# Tuning a nanobody against a bacterial nucleotidyltransferase domain

The target was a bacterial protein containing a polymerase beta nucleotidyltransferase domain. The site spanned helices, strands and loops, mixing hydrophobic side chains with several aspartates.

Target sequence: MPGKLLKEAKLKKQILKIIFRHIPKETCTIFLFGSLAQNKAYPSSDIDIGIVRDQALKNSLLVKIKQELEQVKTLRDIDVVDFSSIQDKDFLKIALKEVKIWHQTSRSRLDLNNLKKLIAG

Starting nanobody: QVQLVESGGGLVQVGGSLRLSCVVSGSIGYIGLMGWYRQAPGKRREMVADILTRSSIYYAGSVKGRFTISRDNAKKTSYLQMNNVKPEDTGVYYCRLDNGGDYWGQGTQVTVSS

Folding the sequences together gives this model.
């Protein structure tokens, strides 16, 4: 169990490092969603990562982040999704119910609660 | 010029199965949220299933347990597997893509007969 916990914390750090090469960490909130966030994951389940910012990421930047994440040595597939680009508010209400925050800047007005309020409005 | 092309619709007997496919074509680097919607005659278009990732999938209550949505990102394709179909599943099924833009296919007819 200790080795598993260390590997997951190390994996989280690697993923965040890659993301922060492209996105200033003071401008974004990064969270897990999907099966890992819901405590329904299998050992080889995907790592589903959501990003929220004031503005949606350019598609070219998101593609570059995805490509760099493919180089991380893990048996899990890593998905990264720009939640700020999703327009379907009914979907967002459901998808954001069960997430695990990995990074949330103290200067950000875009935490998950603010996003949920914007969806409700 | 993103285009969504549905296929796989047709006539299916009550209790039977049918598989719908939606291929995204055009110059697109990020796909985002894919979904299936349906519209029966005289009714509003309703969500059937949405998929963001393999572990972020949501169904309308009326189809949960009978329908399965999946996607193949390499082929830019989503699938809707319809099992144990009922007469109320009859309608035109539309594929949707939400990546900041909002894209719809032209629809494919599904008719459930007894």
């Amino acid at each position: 169990m200790p080795g598993k916990l260390l590997k997951e914390a190390k994996l989280k750090k690697q993923i965040l490092k890659i993301i922060f090469r492209h996105i200033p960490k003071e401008t974004c909130t990064i969270f897990l969603f999907g099966s890992l966030a819901q405590n329904k994951a299998y050992p080889s389940s995907d790592i589903d990562i959501g990003i929220v910012r004031d503005q949606a990421l350019k598609n070219s930047l998101l593609v570059k982040i995805k490509q760099e994440l493919e180089q991380v040595k893990t048996l899990r597939d890593i998905d990264v999704v720009d939640f700020s680009s999703i327009q379907d508010k009914d979907f967002l209400k459901i998808a954001l119910k069960e997430v695990k925050i990995w990074h949330q800047t103290s200067r950000s007005r875009l935490d998950l609660n603010n996003l949920k309020k914007l969806i409700a409005g | 010029q993103v285009q969504l092309v549905e296929s796989g619709g047709g006539l299916v007997q009550v209790g039977g199965s049918l598989r719908l496919s939606c291929v995204v074509s055009g110059s697109i680097g990020y796909i985002g949220l894919m979904g299936w919607y349906r519209q029966a005659p005289g009714k509003r278009r309703e969500m059937v299933a949405d998929i963001l990732t393999r572990s972020s999938i949501y169904y309308a209550g009326s189809v949960k347990g009978r329908f399965t949505i999946s996607r193949d990102n390499a082929k830019k394709t989503s699938y809707l597997q319809m099992n144990n179909v009922k007469p109320e599943d009859t309608g035109v099924y539309y594929c949707r893509l939400d990546n900041g833009g909002d894209y719809w296919g032209q629809g494919t007819q599904v008719t459930v007969s007894s």

Everything here, from structures to verdicts on binding, was computed, with nothing measured in a lab. Residues are numbered sequentially along each chain, not by an antibody scheme.

The nanobody began with CDR1 against the target's Asn59, Leu62 and Lys66. CDR2 covered the hydrophobic Phe33 and Phe91 and the acidic Asp46, Asp48, Asp77 and Asp79, while CDR3 followed the loop around Gln87. Each round mutated the incumbent, the best design so far. Mutated residues always belong to the binder, and their contact partners to the target.

Round 1. Arg54Lys+Asp98Asn changed a CDR2 arginine salt-bridged to Asp46 and Asp77, and a CDR3 aspartate that touched Ile86 and hydrogen-bonded to the backbone of Gln87 and Asp88. Upon mutation, the complex was predicted to form about as readily, so the incumbent stayed. Lys54 kept the salt bridges and Asn98 the backbone bonds, suggesting that both were workable substitutes.

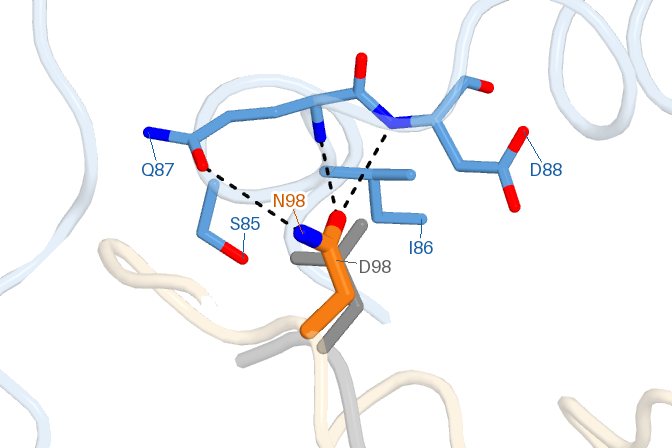
Asp98Asn beside the target's Gln87 and Asp88, with the old side chain gray, the new one orange and target residues blue. Throughout, dashed lines are the polar contacts of just the one model drawn; the discussion ignores those that don't recur across predictions.

Round 2. Gly32Ser+Ser56Tyr replaced a CDR1 glycine with no steady contact and a CDR2 serine resting on Phe33. Predicted affinity improved, and this design became the incumbent. Ser32 only grazed Ser85 and Ile86, but Tyr56 spread across Phe33, Gly34, Phe91 and Ala95. Covering that hydrophobic surface with a ring probably helped, though neither mutation was tested alone.

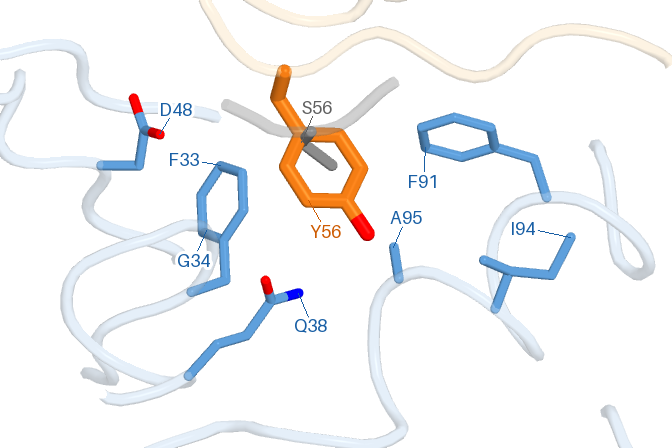
Ser56Tyr among the target's Phe33, Gly34, Phe91 and Ala95.

Round 3. Ser32His+Tyr56Ser+Tyr58Val+Asp98Arg altered the lightly engaged Ser32, the new tyrosine, a second tyrosine against Ile94, and the aspartate bonded to the Gln87 loop. With these changes, modelled affinity fell steeply. The binder shifted, and Ser56 no longer covered the target's phenylalanines. Arg98 found a salt bridge to Asp90 but gave up the backbone bonds, and these losses together likely outweighed the new charge pair.

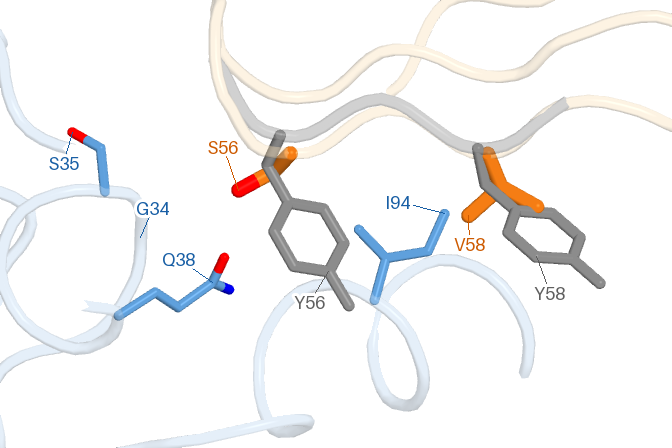
Tyr56Ser+Tyr58Val in an overlay near the target's Gly34, Gln38 and Ile94.

Round 4. Leu52Tyr+Ser55Asn changed a CDR2 leucine nestled among Phe33, Val81, Phe83, Ile86 and Phe91, and a serine hydrogen-bonded to Asp46. The complex was predicted to form far less readily. No reliable binding arrangement emerged, leaving no contacts to interpret. A bulky, polar-tipped tyrosine may have fitted the leucine's hydrophobic pocket poorly.

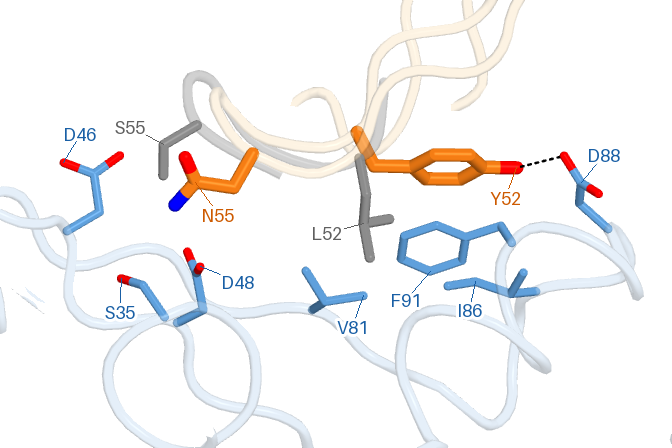
Leu52Tyr+Ser55Asn with the target's Asp46, Asp48, Val81 and Phe91.

Round 5. Leu52Glu+Arg54Lys changed the same leucine and the arginine, by then paired with Asp77. Expected affinity dropped far below the incumbent's, and the binder's placement became uncertain. Lys54 had been tolerated in round 1, which pointed to the glutamate. Burying a negative charge among hydrophobic residues, near several aspartates, would be costly.

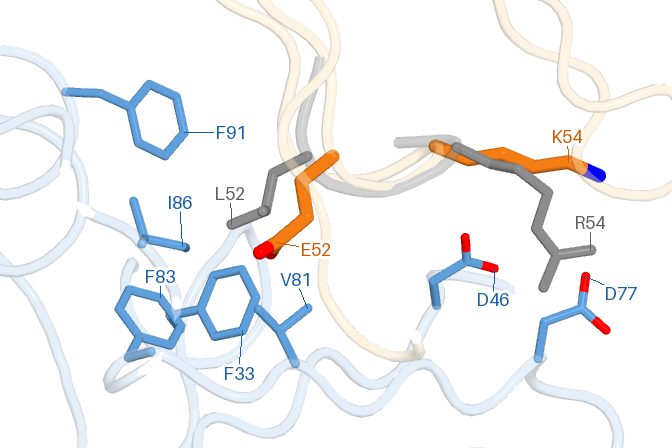
Leu52Glu+Arg54Lys in an overlay with the target's Phe33, Asp77, Val81 and Phe91.

Round 6. Leu52Tyr+Tyr58Val swapped the pocket leucine and the tyrosine lying against Ile94. Once the binder carried this pair, its predicted affinity fell sharply, with no dependable docking position. Tyr52 was shared with round 4 and was the natural suspect, although Val58 had also appeared in a much weaker prediction in round 3.

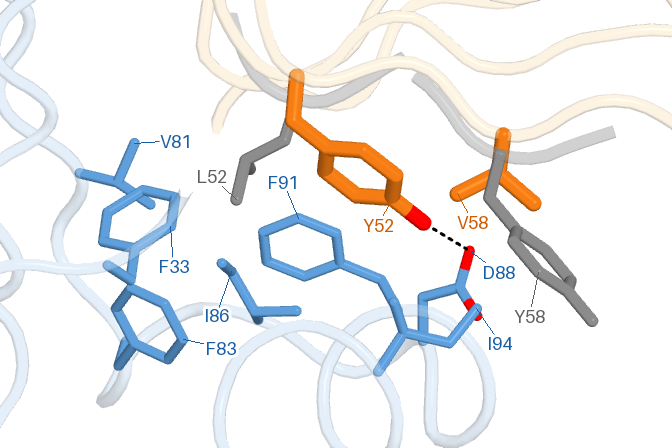
Leu52Tyr+Tyr58Val near the target's Phe33, Phe83, Phe91 and Ile94.

Round 7. Tyr30Asn+Arg54Pro+Tyr56Val+Asp98Asn began with a CDR1 tyrosine lying along Asn59, Leu62 and Lys66. It also changed the partner of Asp77, the ring over Phe33 and Phe91, and the loop-binding aspartate. The modelled complex formed less readily. Asn98 kept the backbone bonds, but Asn30 lost Lys66, Pro54 offered no salt bridge, and Val56 fell short of Phe91 and Ala95. Any of those losses could have contributed.

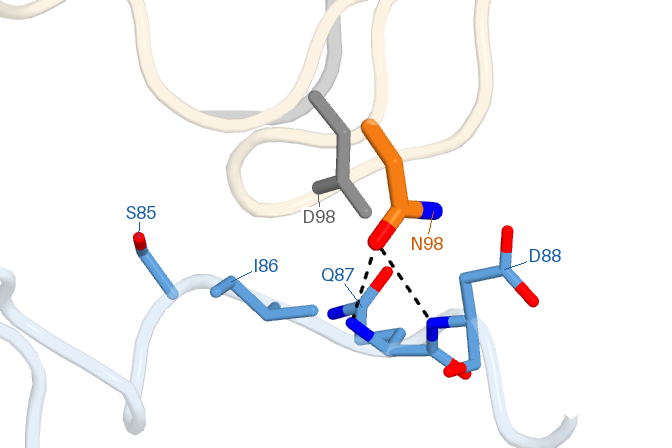
Asp98Asn alongside the target's Ser85, Ile86, Gln87 and Asp88.

Round 8. Asp98Asn+Asn99Gln changed the aspartate bonded to the backbone of Gln87 and Asp88, and a neighbor that brushed Asn59 and Ser85. Computed affinity improved over the incumbent, and both mutations were carried forward. Asn98 held the same bonds, while Gln99 added a light touch on Gln87. Removing a negative charge beside Asp88 may have helped, but Asn98 had brought no evident gain in round 1, so the cause stayed unclear.

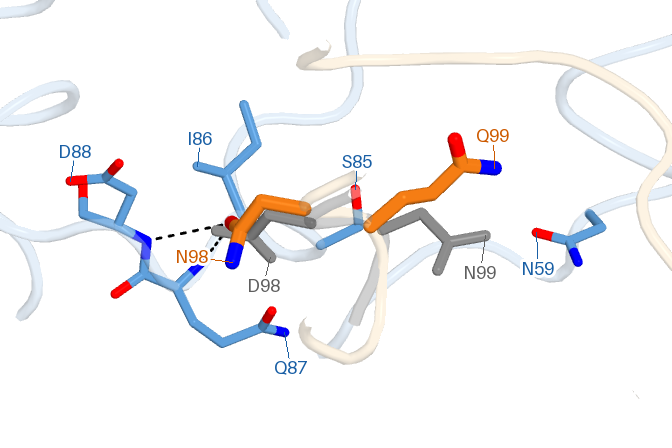
Asp98Asn+Asn99Gln beside the target's Asn59, Ser85, Gln87 and Asp88.

Round 9. Thr53Arg+Arg54Gly altered a CDR2 threonine that touched Phe33 and Asp79 and hydrogen-bonded to Asp48, plus the arginine paired with Asp77. Through these mutations, predicted affinity fell a long way. Arg53 merely skimmed Asp79, and Gly54 made no lasting contact. Moving the positive charge along by one residue apparently could not replace the specific bonds to Asp48 and Asp77.

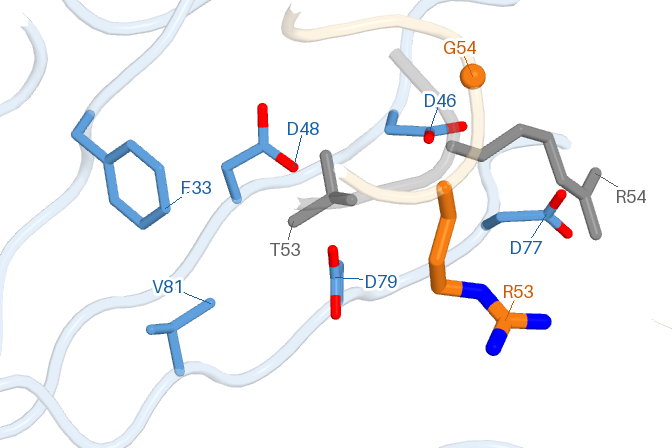
Thr53Arg+Arg54Gly facing the target's Asp48, Asp77 and Asp79.

Round 10. Ser32Arg+Leu52Phe replaced a serine in light contact with Val81, Ser85 and Ile86, along with the pocket leucine. The complex was expected to form far less readily, and no trustworthy arrangement was found. Phenylalanine is hydrophobic, so the pocket may have been selective for shape too, though the long arginine could equally have crowded the interface.

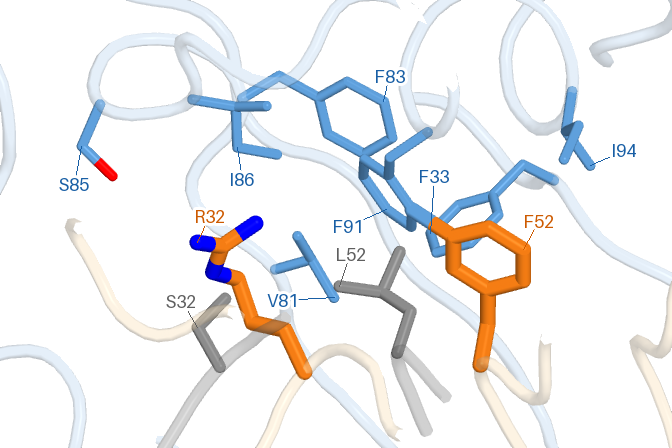
Ser32Arg+Leu52Phe near the target's Val81, Phe83, Ser85 and Phe91.

Round 11. Tyr56Met+Gly101Leu exchanged the ring over Phe33 and Phe91, and a CDR3 glycine whose backbone bonded to Gln87. Predicted affinity was roughly retained, and the incumbent stayed. Met56 lay against Phe33, Gly34, Ile94 and Ala95, suggesting that a long hydrophobic chain could stand in for the ring. Leu101 only brushed Gln87, but the binder's Gly100 took over the backbone bond.

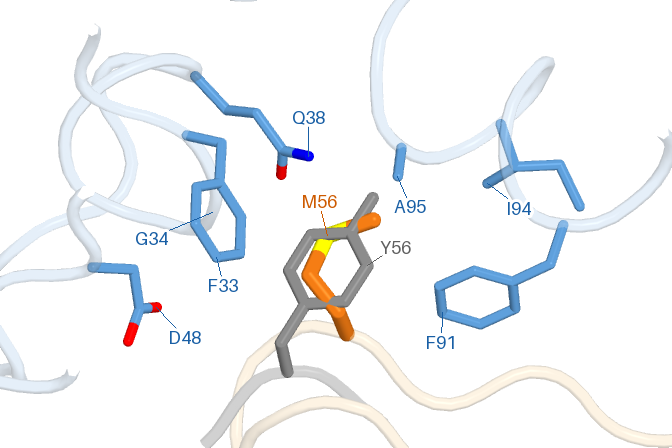
Tyr56Met among the target's Phe33, Gly34, Ile94 and Ala95.

Round 12. Leu33Thr+Arg54Ala shortened a CDR1 leucine that leaned on Asp88 and Phe91, and the arginine paired with Asp77. Modelled affinity fell heavily, and the binder had no convincing position. Threonine would be expected to cover less of Phe91, and alanine cannot form a salt bridge, so either could have been responsible.

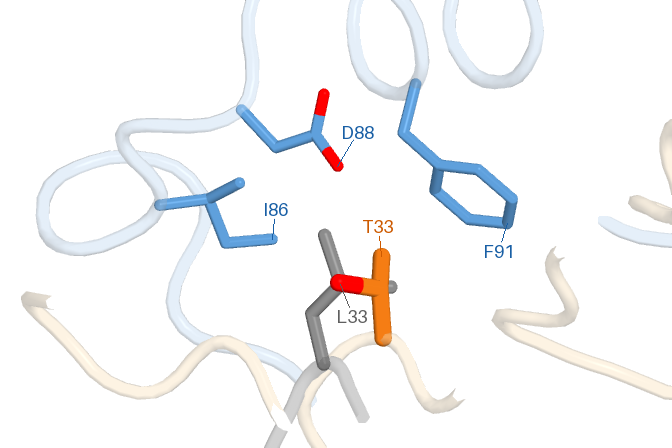
Leu33Thr next to the target's Ile86, Asp88 and Phe91.

Round 13. Leu52Ser+Thr53Leu+Tyr56Phe+Gly100Ser changed the pocket leucine, the threonine bonded to Asp48, the ring over Phe33, and a glycine bonded backbone to backbone with Ser85. Upon mutation, the predicted complex formed much less readily, with no reliable geometry. Serine would leave the pocket underfilled, and a leucine side chain cannot hydrogen-bond to Asp48. The two milder swaps could not be judged in that company.

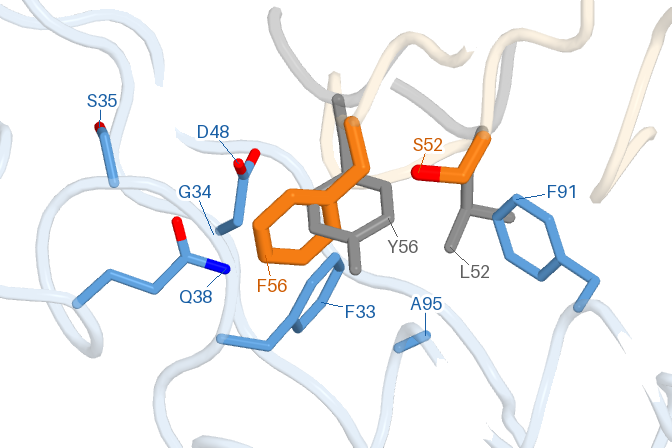
Leu52Ser+Tyr56Phe in an overlay with the target's Phe33, Gly34 and Phe91.

Round 14. Tyr30Asn+Tyr56Val replaced one ring along Asn59, Leu62, Val63 and Lys66, and another across Phe33, Gly34, Phe91 and Ala95. Expected affinity diminished relative to the incumbent. Asn30 touched Leu62 and hydrogen-bonded to Lys66, while Val56 retained only Phe33. As in round 7, the smaller side chains covered less surface, and the new bond seemingly did not compensate.

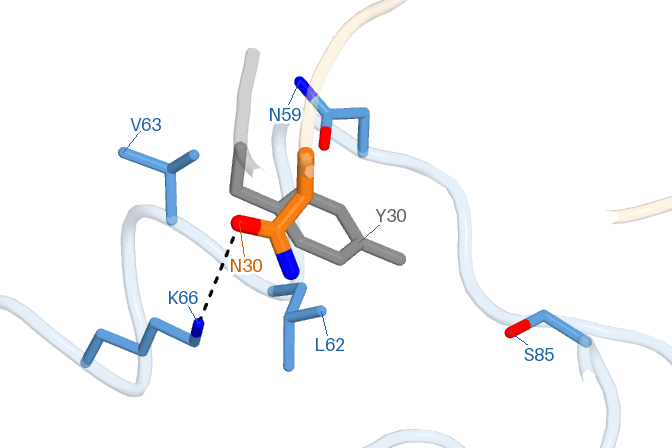
Tyr30Asn against the target's Asn59, Leu62, Val63 and Lys66.

Round 15. Tyr30Phe+Leu52Lys+Thr53Gly+Tyr56Phe removed the hydroxyls from those same two rings and replaced the pocket leucine and the threonine bonded to Asp48. With this set, computed affinity fell sharply, and the binder could not be placed with confidence. A charge in the hydrophobic pocket and the loss of the threonine side chain were likelier causes than the trimmed rings.

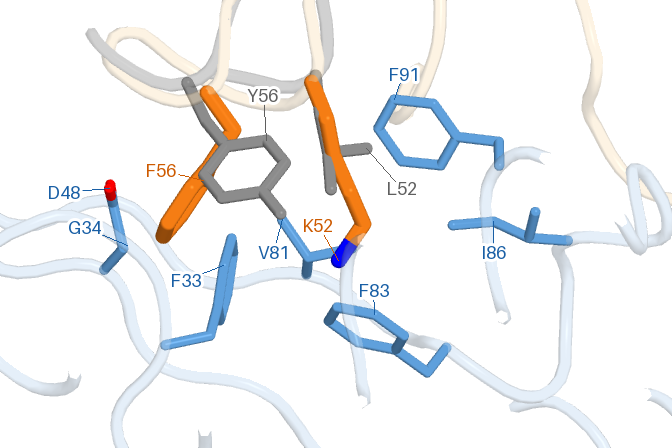
Leu52Lys+Tyr56Phe in an overlay with the target's Phe33, Val81, Phe83 and Phe91.

Round 16. Asp50Phe+Thr53Asp changed a CDR2 aspartate that touched Phe91 near the like-charged Asp88, and the threonine bonded to Asp48. The complex was predicted to form less readily. Phe50 met Phe91 and Ile94, and Asp53 formed a salt bridge with Lys66, but it lost the Asp48 bond and sat close to Asp79. The binder's Tyr30 and Leu52 also lost contacts. Repulsion at position 53 may have masked any benefit from Phe50.

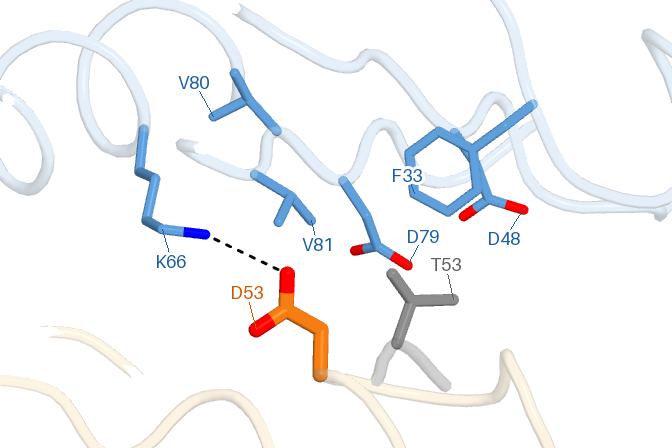
Thr53Asp among the target's Asp48, Lys66 and Asp79.

Round 17. Gly29Leu+Arg54Lys+Tyr58His+Gly100Asn changed a CDR1 glycine grazing Val63, the partner of Asp77, the tyrosine against Ile94, and the glycine bonded to Ser85. Predicted affinity improved, making this the incumbent. Leu29 settled against Asn59, Ser60 and Val63, Lys54 kept the salt bridge, and His58 touched Phe91 as well as Ile94. Asn100 preserved the backbone bond and added contact with Ser85. The wider coverage plausibly helped, though no single mutation could be credited.

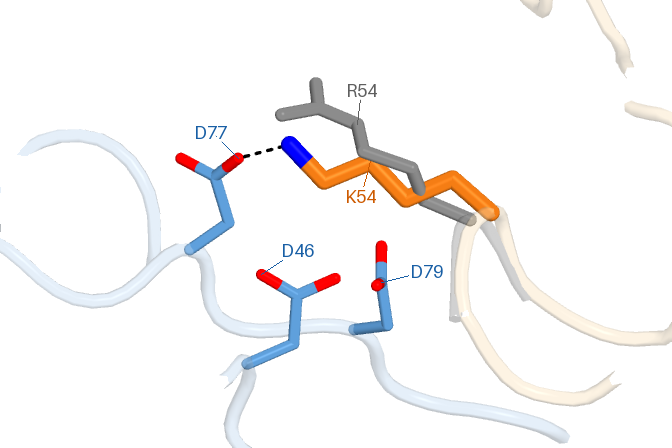
Arg54Lys facing the target's Asp46, Asp77 and Asp79.

The round 17 design was the best overall, with a confidently modelled interface and a predicted affinity far above the starting nanobody's. It carried Gly29Leu+Gly32Ser+Arg54Lys+Ser56Tyr+Tyr58His+Asp98Asn+Asn99Gln+Gly100Asn.

Final nanobody: QVQLVESGGGLVQVGGSLRLSCVVSGSILYISLMGWYRQAPGKRREMVADILTKSYIHYAGSVKGRFTISRDNAKKTSYLQMNNVKPEDTGVYYCRLNQNGDYWGQGTQVTVSS

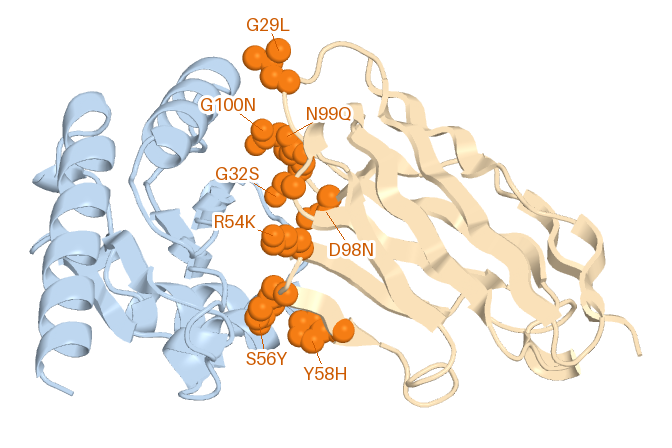
The whole final complex, with the target pale blue, the binder pale orange and side chains that differ from the start as orange spheres.

For this target, the predictions favored a hydrophobic center built on the binder's Leu52, seated among the target's Phe33, Val81, Phe83 and Phe91. Every design with an aromatic, charged or small polar residue there fared far worse, although each carried other mutations too. Around it, they favored a large side chain at binder position 56, tyrosine or possibly methionine, and keeping Leu33 against Phe91. On the target's helix around Leu62, Tyr30 and Leu29 supplied broad coverage.

At the acidic edge, the predictions favored the binder's Thr53 and Ser55 hydrogen-bonding to the target's Asp48 and Asp46, with lysine or arginine at 54 reaching Asp77. Along the target's loop, the best design kept Arg96 paired with Asp88, and used a neutral Asn98 and the backbones of residues 100 and 101 to hold the stretch from Ser85 to Asp88. The changes to avoid, on these predictions, were replacing Leu52 or Thr53, removing the positive charge at 54, and shrinking the tyrosines at 30 and 56 to small side chains.